# Fitting an antibody to an FeS cluster biogenesis protein

How can one binder satisfy a surface where charged side chains and exposed backbone sit beside hydrophobic patches? Polar groups need partners when they give up water, while nonpolar groups need a close fit. Here an antibody Fv faces that problem on an FeS cluster biogenesis domain-containing protein from Candidatus Yanofskybacteria.

Target: MATLVGEIKGINNPELTIEVTGQAAEEIVKILYKNSARGLRIAVKGGGCSGMEYVIQLENGPHPTDTIFSGQIIIRDHVETYTIVIDPKSSAYVKGLQIDWEISNLSPRLVFKNPNARSSCSCGLSFDPKVKT

Starting design: VH: DVQLQESGPSLVKPSQTLSLTCSVTGDDFYNAAISWIRKFPGNRLEYMGYVNEDGDKGYNPSLKSRISITRDTSKNQYYLDLNSVTTEDTATYYCANYGLSYWGQGTLVTVSA VL: DIVLTQSPATLSVTPGNSVSLSCRASQSIVDRLHWYQQKSHESPRLLIKYASHLVSGIPSRFRGRGRGTRFRLSINSVETEDFGMYFCQQALYNPATFGGGTKLEIK

In silico complex, binder last:
């Protein structure tokens, strides 16, 4: 958290920004390495606490209209990079999004906080077992 | 921080299965998934596929019907099997970590009658 | 599959001079391109990741740039240890693909 917490901009859409905490970045890199994935897709679908829910998928072939974020984190004295992919439909729901890692109690997970949401909901999402493994 | 070493036969006859082993030591973070890559005569590189520590795999579609990449969880070893080889499979074979930042020394495999 | 086209195939240079190697992708890969050096009888060595990020331990005379479909690797003041093969690799789409390489040789 102390090294590279902050805002990252879409490489091909610099008006779109998200925040990724240091703990989340480290865990994202671990997930991508463990699964040999090119990036982590974040999408929004209905059914969450505010009628919308953030979901996570491994990504190995983004569409040209997707927004690509490149983040960096220092792990074991090496700079590691990770990729986040967001489709155009979902991009409307990610302005000001903060991605964090929750270690609380039963199940570590990525959490998604959107301070601009109509009602505050910090909905965590466990990975699909196929993706998680 | 990671060391990788390929081993296996240097000569394989056509129609047989090419079998190689990658032995890995060092940092478990970088060892979570291991890839196989080959370099043909004439310097063309081809990514072959990977296996992760949970046994999930991904293969280059060009090899999908002939390739198997596996892991022995007890030995920190990774295996490449390529079935039904031809002389066109003659190449130097490398194992590497996911990010392709650590590579083995490579092993030349010749497919010849 | 994403095709990466490297040019020139061979580049002859006198040590001390600067060079630039080209890699072109068949479709946009944004900035997800890596550069490797491979000397005779050695494994590939990662030089630059994500188009422009110099890997720790690689000399600062190496510089990468580019986005979309066009990428370049520059070596300022080539040293004798720099001769060998250079490959680009895209890291956005599966399967990973490599360029055909540029051989950097002494003039």
């Amino acid at each position: 958290m102390a090294t590279l917490v902050g805002e990252i901009k879409g490489i091909n859409n610099p008006e779109l920004t998200i925040e990724v905490t240091g703990q989340a970045a480290e865990e994202i890199v671990k997930i991508l390495y463990k699964n040999s994935a090119r990036g982590l897709r974040i999408a929004v679908k209905g059914g969450g606490c505010s009628g919308m829910e953030y979901v996570i998928q491994l990504e190995n072939g983004p569409h040209p209209t997707d927004t690509i974020f490149s983040g960096q984190i220092i792990i074991r004295d090496h700079v590691e990079t990770y990729t986040i992919v967001i489709d155009p439909k979902s991009s409307a729901y990610v302005k000001g999004l903060q991605i964090d890692w929750e270690i609380s109690n039963l199940s570590p997970r990525l959490v998604f906080k959107n301070p601009n949401a109509r009602s505050s909901c910090s909905c965590g999402l466990s990975f699909d077992p196929k993706v998680k493994t | 921080d990671v060391q990788l070493q390929e081993s296996g036969p240097s000569l394989v006859k056509p129609s047989q299965t090419l079998s190689l082993t990658c032995s890995v030591t060092g940092d478990d973070f970088y060892n979570a998934a291991i890839s196989w890559i080959r370099k043909f005569p004439g310097n063309r590189l081809e990514y072959m596929g990977y296996v992760n520590e949970d046994g999930d795999k991904g293969y280059n579609p060009s090899l999908k019907s002939r390739i198997s990449i596996t892991r022995d969880t007890s030995k920190n070893q990774y295996y490449l099997d390529l079935n039904s080889v031809t002389t066109e499979d003659t190449a130097t074979y490398y194992c590497a970590n996911y990010g392709l930042s650590y590579w083995g020394q490579g092993t030349l495999v010749t497919v010849s009658a | 599959d994403i095709v990466l086209t490297q040019s020139p195939a061979t580049l002859s240079v006198t040590p001390g001079n600067s060079v630039s190697l080209s890699c072109r992708a068949s479709q946009s890969i944004v900035d997800r391109l890596h550069w490797y050096q491979q000397k005779s009888h050695e494994s590939p060595r990662l030089l630059i990741k994500y188009a422009s990020h110099l890997v720790s331990g690689i000399p600062s005379r190496f510089r990468g740039r580019g986005r979309g479909t066009r990428f370049r690797l520059s070596i300022n003041s080539v040293e004798t240890e720099d001769f060998g093969m250079y490959f680009c690799q895209q890291a956005l789409y599966n399967p990973a693909t490599f360029g055909g390489g540029t051989k950097l040789e002494i003039k």

Nothing here is measured: all structures and effects on binding are computed predictions. Numbering runs sequentially along each chain, and each trial mutates the template, the best design so far.

## Heavy-chain Tyr98 to Trp

Q: Heavy-chain Tyr98, in CDR-H3, rests against target Ser36. What does Trp do here?

A: It comes out ahead in the prediction and joins the template. Trp keeps target Ser36 and adds Ala37 and Arg38. The broader ring probably covers this stretch better, despite a salt bridge lost elsewhere.

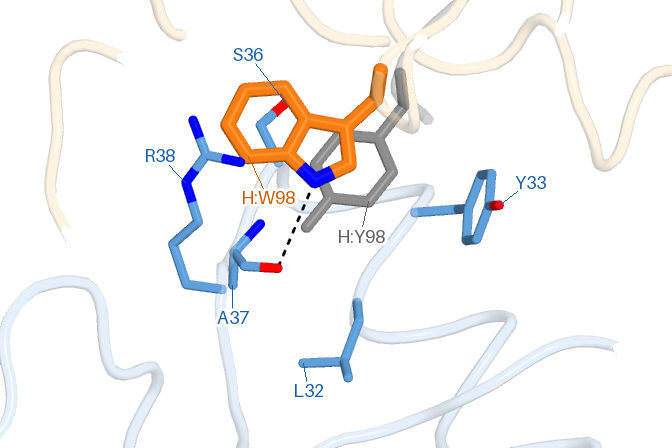
Heavy-chain Tyr98 (gray) to Trp (orange), with target residues including Ser36, Ala37 and Arg38 in blue. Only one of the repeated predictions is pictured each time, with dashes for its possible hydrogen bonds; a bond that most other predictions lack is treated as absent in the text.

## Heavy-chain Tyr30 to Gly

Q: In CDR-H1, heavy-chain Tyr30 touches target Tyr33 and hydrogen-bonds to Glu80. What happens with Gly?

A: Predicted binding is greatly reduced. The antibody cannot be placed reliably, plausibly because Gly removes both ring and hydroxyl and loosens the loop.

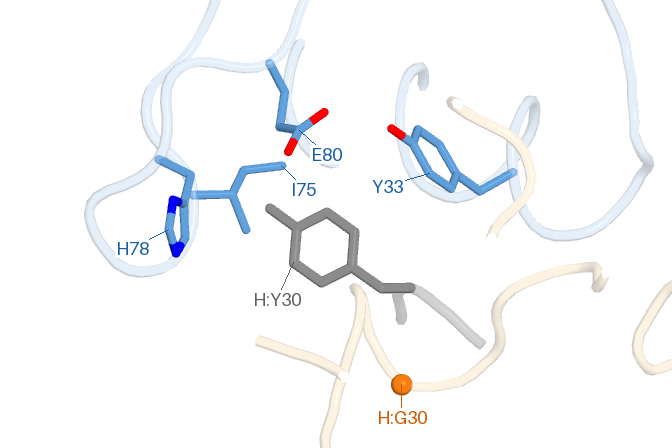
Heavy-chain Tyr30 to Gly, overlaid on the earlier pose, with target Tyr33 and Glu80.

## Light-chain His53 to Thr

Q: Light-chain His53, in CDR-L2, grazes target Gln72. How does Thr compare?

A: Predicted binding is essentially unchanged, and the template keeps His. Thr hydrogen-bonds to target Gln72, perhaps merely replacing a bond to water.

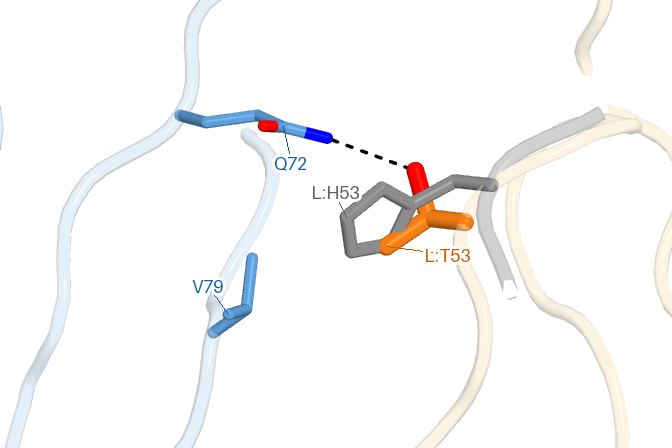
Light-chain His53 to Thr, with target Gln72 and Val79.

## Heavy-chain Tyr50 to Val

Q: Heavy-chain Tyr50, in CDR-H2, lies against target Ser36. What follows from Val?

A: Predicted binding is improved, and the mutation is carried forward. Val still touches target Ser36, while heavy-chain Asn52 and Trp98 gain packing against target Asn35 and Tyr33, respectively. Less bulk may let these neighbours settle closer.

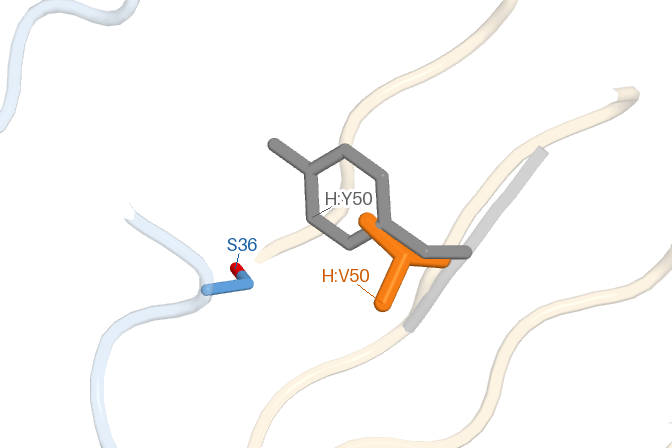
Heavy-chain Tyr50 to Val, with target Ser36.

## Light-chain Val30 to Ile

Q: Light-chain Val30, in CDR-L1, meets target Ile11 and Ile68. What about Ile, one carbon larger?

A: It comes out far ahead in the prediction and enters the template. Ile touches only target Ile11, but light-chain Arg32 gains contact with target Thr81, and light-chain Tyr50 with target Val79 and Glu80. The benefit may come from reseating the light chain against that strand.

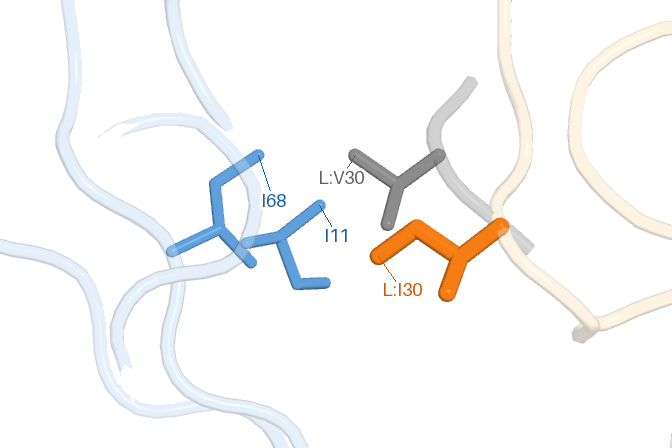
Light-chain Val30 to Ile, with target Ile11 and Ile68.

## Heavy-chain Gly99 to Asp

Q: Heavy-chain Gly99, in CDR-H3, hardly reaches target Tyr33. How does Asp fare?

A: The mutation is predicted to be harmful. Asp hydrogen-bonds to target Tyr33 but sits near target Glu80, and repulsion between the carboxylates probably outweighs the new bond.

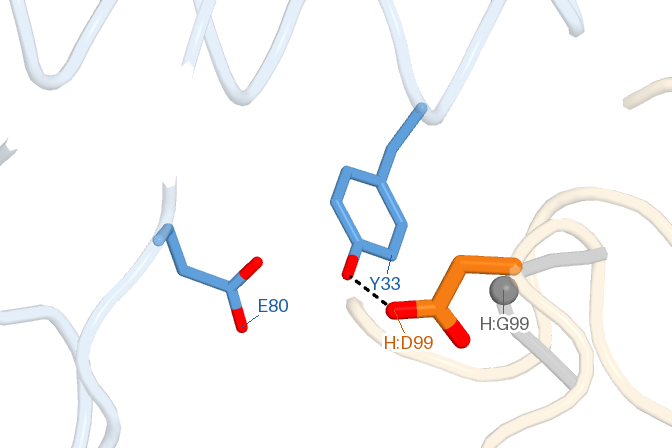
Heavy-chain Gly99 to Asp, with target Tyr33 and Glu80.

## Light-chain Asn94 to Tyr

Q: Light-chain Asn94, in CDR-L3, hydrogen-bonds to target Arg38, Asn60 and the Ser36 backbone. What does Tyr change?

A: Predicted binding is sharply reduced. Tyr touches target Asn60 and Thr133, and a backbone pairing with Asn60 survives, but the side-chain hydrogen bonds vanish. Packing apparently cannot replace the amide's network.

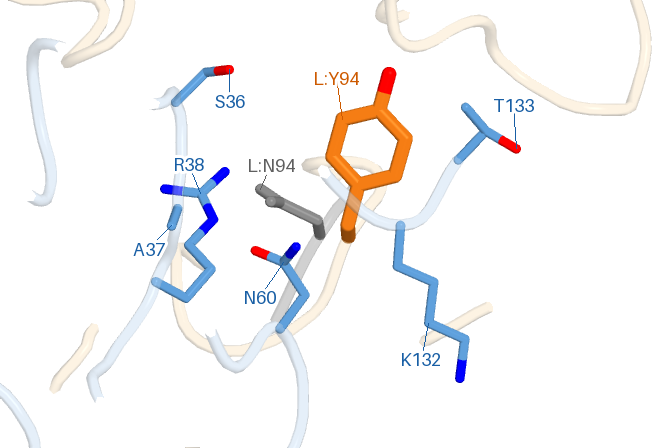
Light-chain Asn94 to Tyr, with target Ser36, Arg38, Asn60 and Thr133.

## Light-chain Ile30 to Tyr

Q: Light-chain Ile30 leans on target Ile11. What if it becomes Tyr?

A: This variant falls far behind in the prediction. Tyr meets target Asn12 and Ile68 instead, the antibody shifts, and light-chain Arg32 loses its bonds to target Thr81 and Tyr82. The ring seems too large for a place that suits Ile.

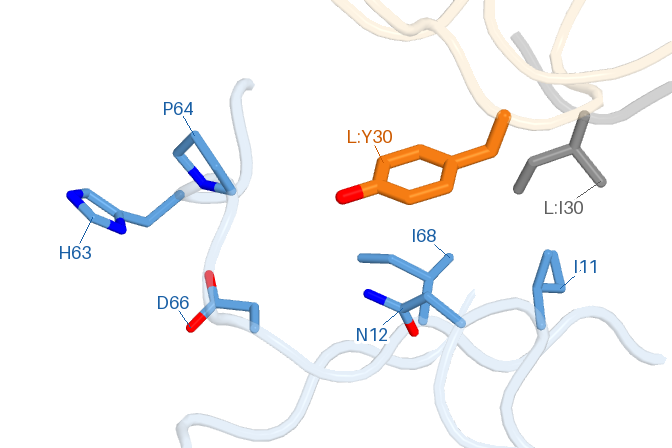
Light-chain Ile30 to Tyr, with target Ile11, Asn12 and Ile68.

## Light-chain Lys49 to Arg

Q: Light-chain Lys49, a framework residue, forms a salt bridge with target Glu80 and hydrogen-bonds to the Val79 backbone. How does Arg compare?

A: It comes out behind in the prediction. Arg keeps both interactions and adds a bond to target Tyr33, yet light-chain Arg32 lets go of target Thr81 and Tyr82. Accommodating the larger cation may disturb that neighbouring network.

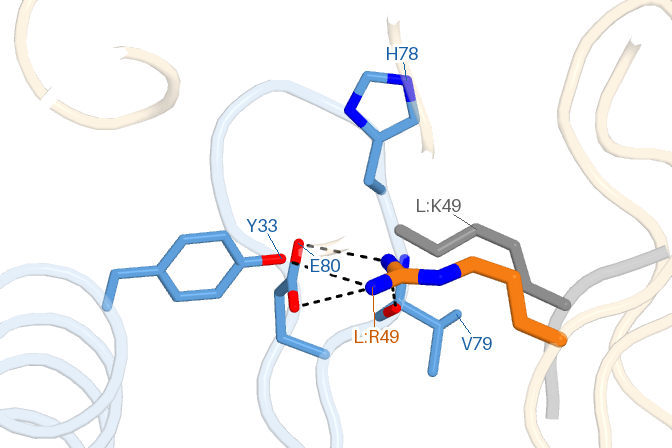
Light-chain Lys49 to Arg, with target Tyr33, Val79 and Glu80.

## Heavy-chain Gly58 to Asp

Q: Heavy-chain Gly58, in CDR-H2, brushes target Thr133. What does Asp bring?

A: The mutation is predicted to be harmless, but is not kept. Asp finds no lasting partner, suggesting a position at the interface's edge.

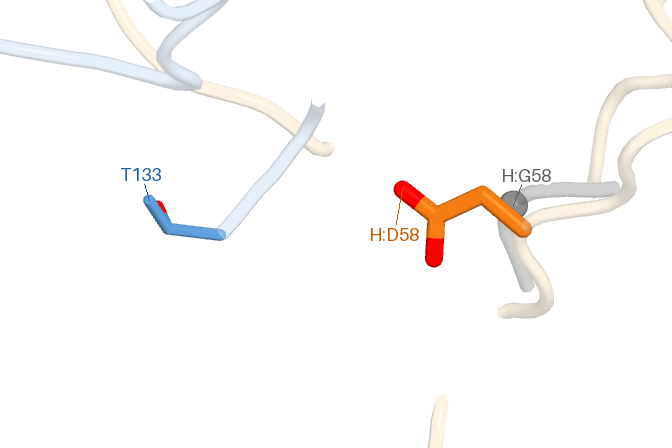
Heavy-chain Gly58 to Asp, with target Thr133.

## Light-chain Tyr50 to Leu

Q: Light-chain Tyr50, in CDR-L2, spans target Val79, Glu80 and Thr81, hydrogen-bonding to Glu80. What happens with Leu?

A: Leu is predicted to be very harmful. Of those target contacts it retains only Thr81, so this strand seems to favor a flat ring bearing a hydroxyl.

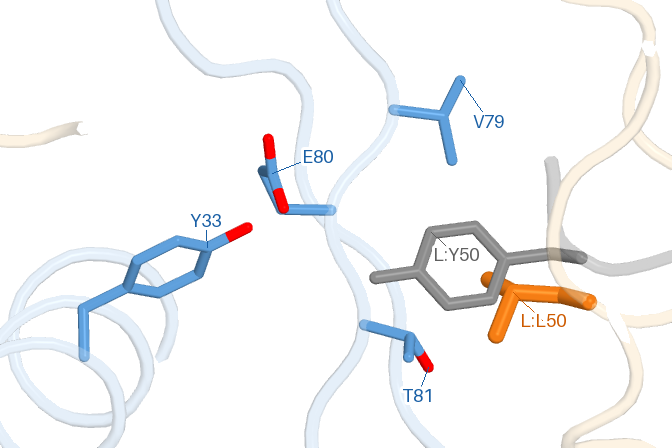
Light-chain Tyr50 to Leu, with target Val79, Glu80 and Thr81.

## Heavy-chain Asp27 to Glu

Q: Heavy-chain Asp27, in CDR-H1, forms a salt bridge with target Arg76. What does the longer Glu do?

A: Predicted binding is about the same, and Asp stays. Glu makes no persistent contact, so the bridge probably contributes little.

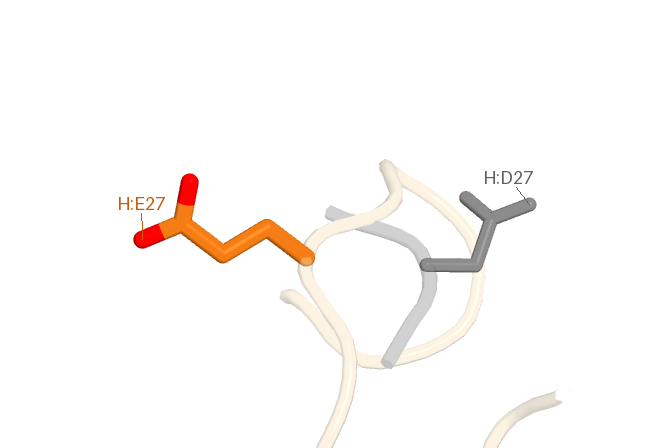
Heavy-chain Asp27 to Glu, with the old binder overlaid on the new pose and no target residue close enough to draw.

## Heavy-chain Ala33 to Val

Q: Heavy-chain Ala33, in CDR-H1, skims target Tyr33 and Ser36. How does Val fare?

A: It comes out about level in the prediction and is not adopted. Val presses against target Tyr33 and Lys34, but heavy-chain Tyr30 loses its bond to target Glu80. Gains and losses may cancel.

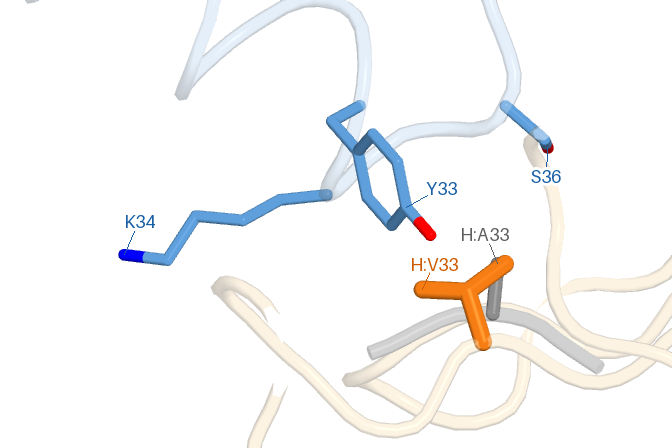
Heavy-chain Ala33 to Val, with target Tyr33, Lys34 and Ser36.

## Heavy-chain Tyr102 to Pro

Q: Heavy-chain Tyr102, in CDR-H3, makes glancing contact with target His78. What follows from Pro?

A: Predicted binding is greatly reduced. Pro holds no target residue, the antibody shifts, and light-chain Arg32 loses hydrogen bonds. The old contact hardly explains this; Pro may distort the loop's base.

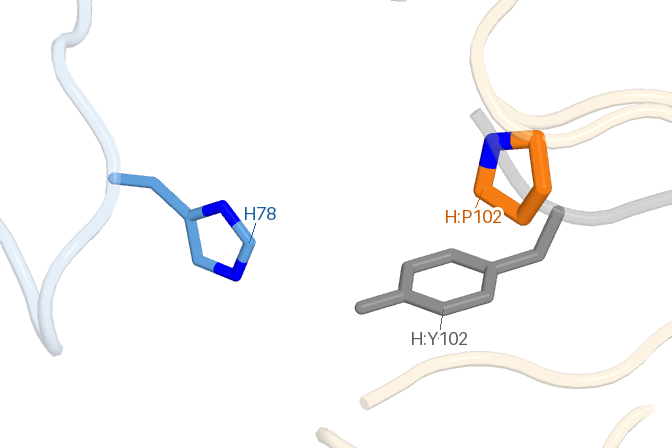
Heavy-chain Tyr102 to Pro, with target His78.

## Light-chain Tyr93 to His

Q: Light-chain Tyr93, in CDR-L3, covers target Gly61 and Pro62 and hydrogen-bonds to the latter's backbone, while its own backbone bonds to target Arg38. What about His?

A: His lands far behind in the prediction. The antibody docks differently, leaving His without a stable contact. The smaller ring probably cannot hold this target loop as Tyr does.

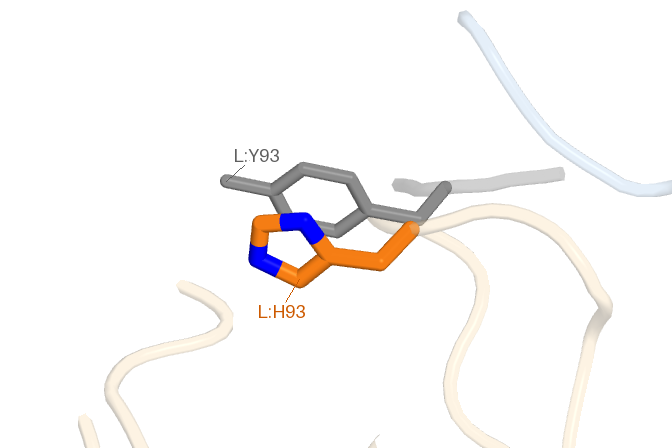
Light-chain Tyr93 to His, with the old binder overlaid on the new pose and no target residue close enough to draw.

## Light-chain Asn94 to Val

Q: Light-chain Asn94 links target Ser36, Arg38 and Asn60. How does the similarly sized Val compare?

A: It is predicted to be severely harmful. No dependable binding arrangement emerges. Taken with the Tyr mutation, this suggests that the amide's hydrogen bonding matters beyond size alone.

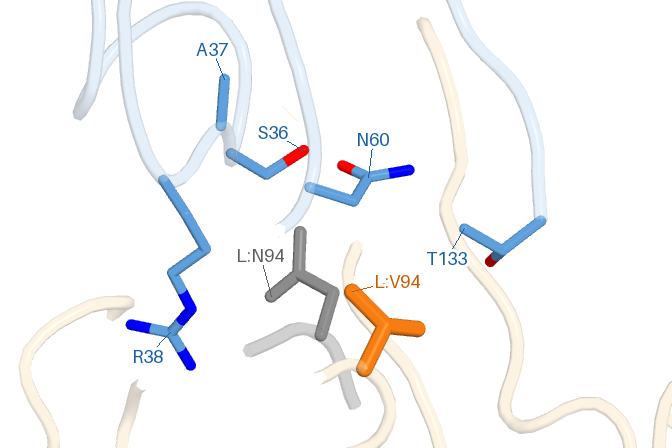
Light-chain Asn94 to Val, overlaid on the earlier pose, with target Ser36, Arg38 and Asn60.

## Heavy-chain Phe29 to Ala

Q: Heavy-chain Phe29, in CDR-H1, sits among target Val29, Lys30, Tyr33, Ile75 and Arg76. What happens with Ala?

A: Predicted binding is roughly unchanged, and the template keeps Phe. Ala only grazes target Tyr33. The contacts do not explain why losing so much packing is tolerated.

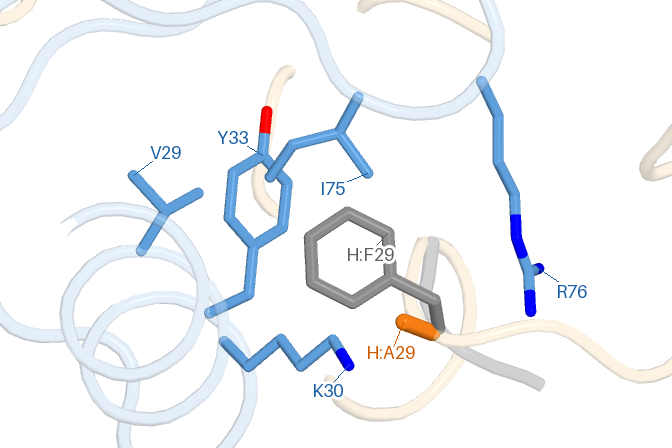
Heavy-chain Phe29 to Ala, with target Val29, Lys30, Tyr33, Ile75 and Arg76.

## The resulting design

The best design combines heavy-chain Tyr98 to Trp, heavy-chain Tyr50 to Val and light-chain Val30 to Ile. Its predicted binding is greatly improved over the start, and its interface is modelled with confidence.

Final design: VH: DVQLQESGPSLVKPSQTLSLTCSVTGDDFYNAAISWIRKFPGNRLEYMGVVNEDGDKGYNPSLKSRISITRDTSKNQYYLDLNSVTTEDTATYYCANWGLSYWGQGTLVTVSA VL: DIVLTQSPATLSVTPGNSVSLSCRASQSIIDRLHWYQQKSHESPRLLIKYASHLVSGIPSRFRGRGRGTRFRLSINSVETEDFGMYFCQQALYNPATFGGGTKLEIK

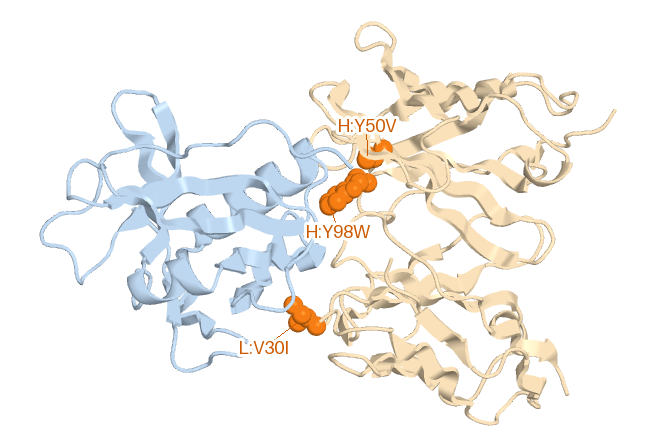
The final complex, with the target pale blue, the binder pale orange and the mutated side chains as orange spheres.

## What this target wants

On the light chain, the predictions favor an amide at position 94 for target Arg38 and Asn60, Tyr93 over target Pro62, and Tyr50 along target Val79 to Thr81. They prefer Lys to Arg at 49 and a medium aliphatic side chain, Ile, at 30. Light-chain Arg32 is never mutated, but several unfavorable variants lose some of its bonds.

On the heavy chain, they favor Tyr30 beside target Glu80, a broad Trp at 98 and a compact Val at 50. Positions 27, 29, 33 and 58 tolerate the mutations tried.

They disfavor an acid near target Glu80, Gly at heavy-chain 30, Pro at heavy-chain 102, a bulky ring at light-chain 30, and trading the light chain's hydrogen bonds for packing alone.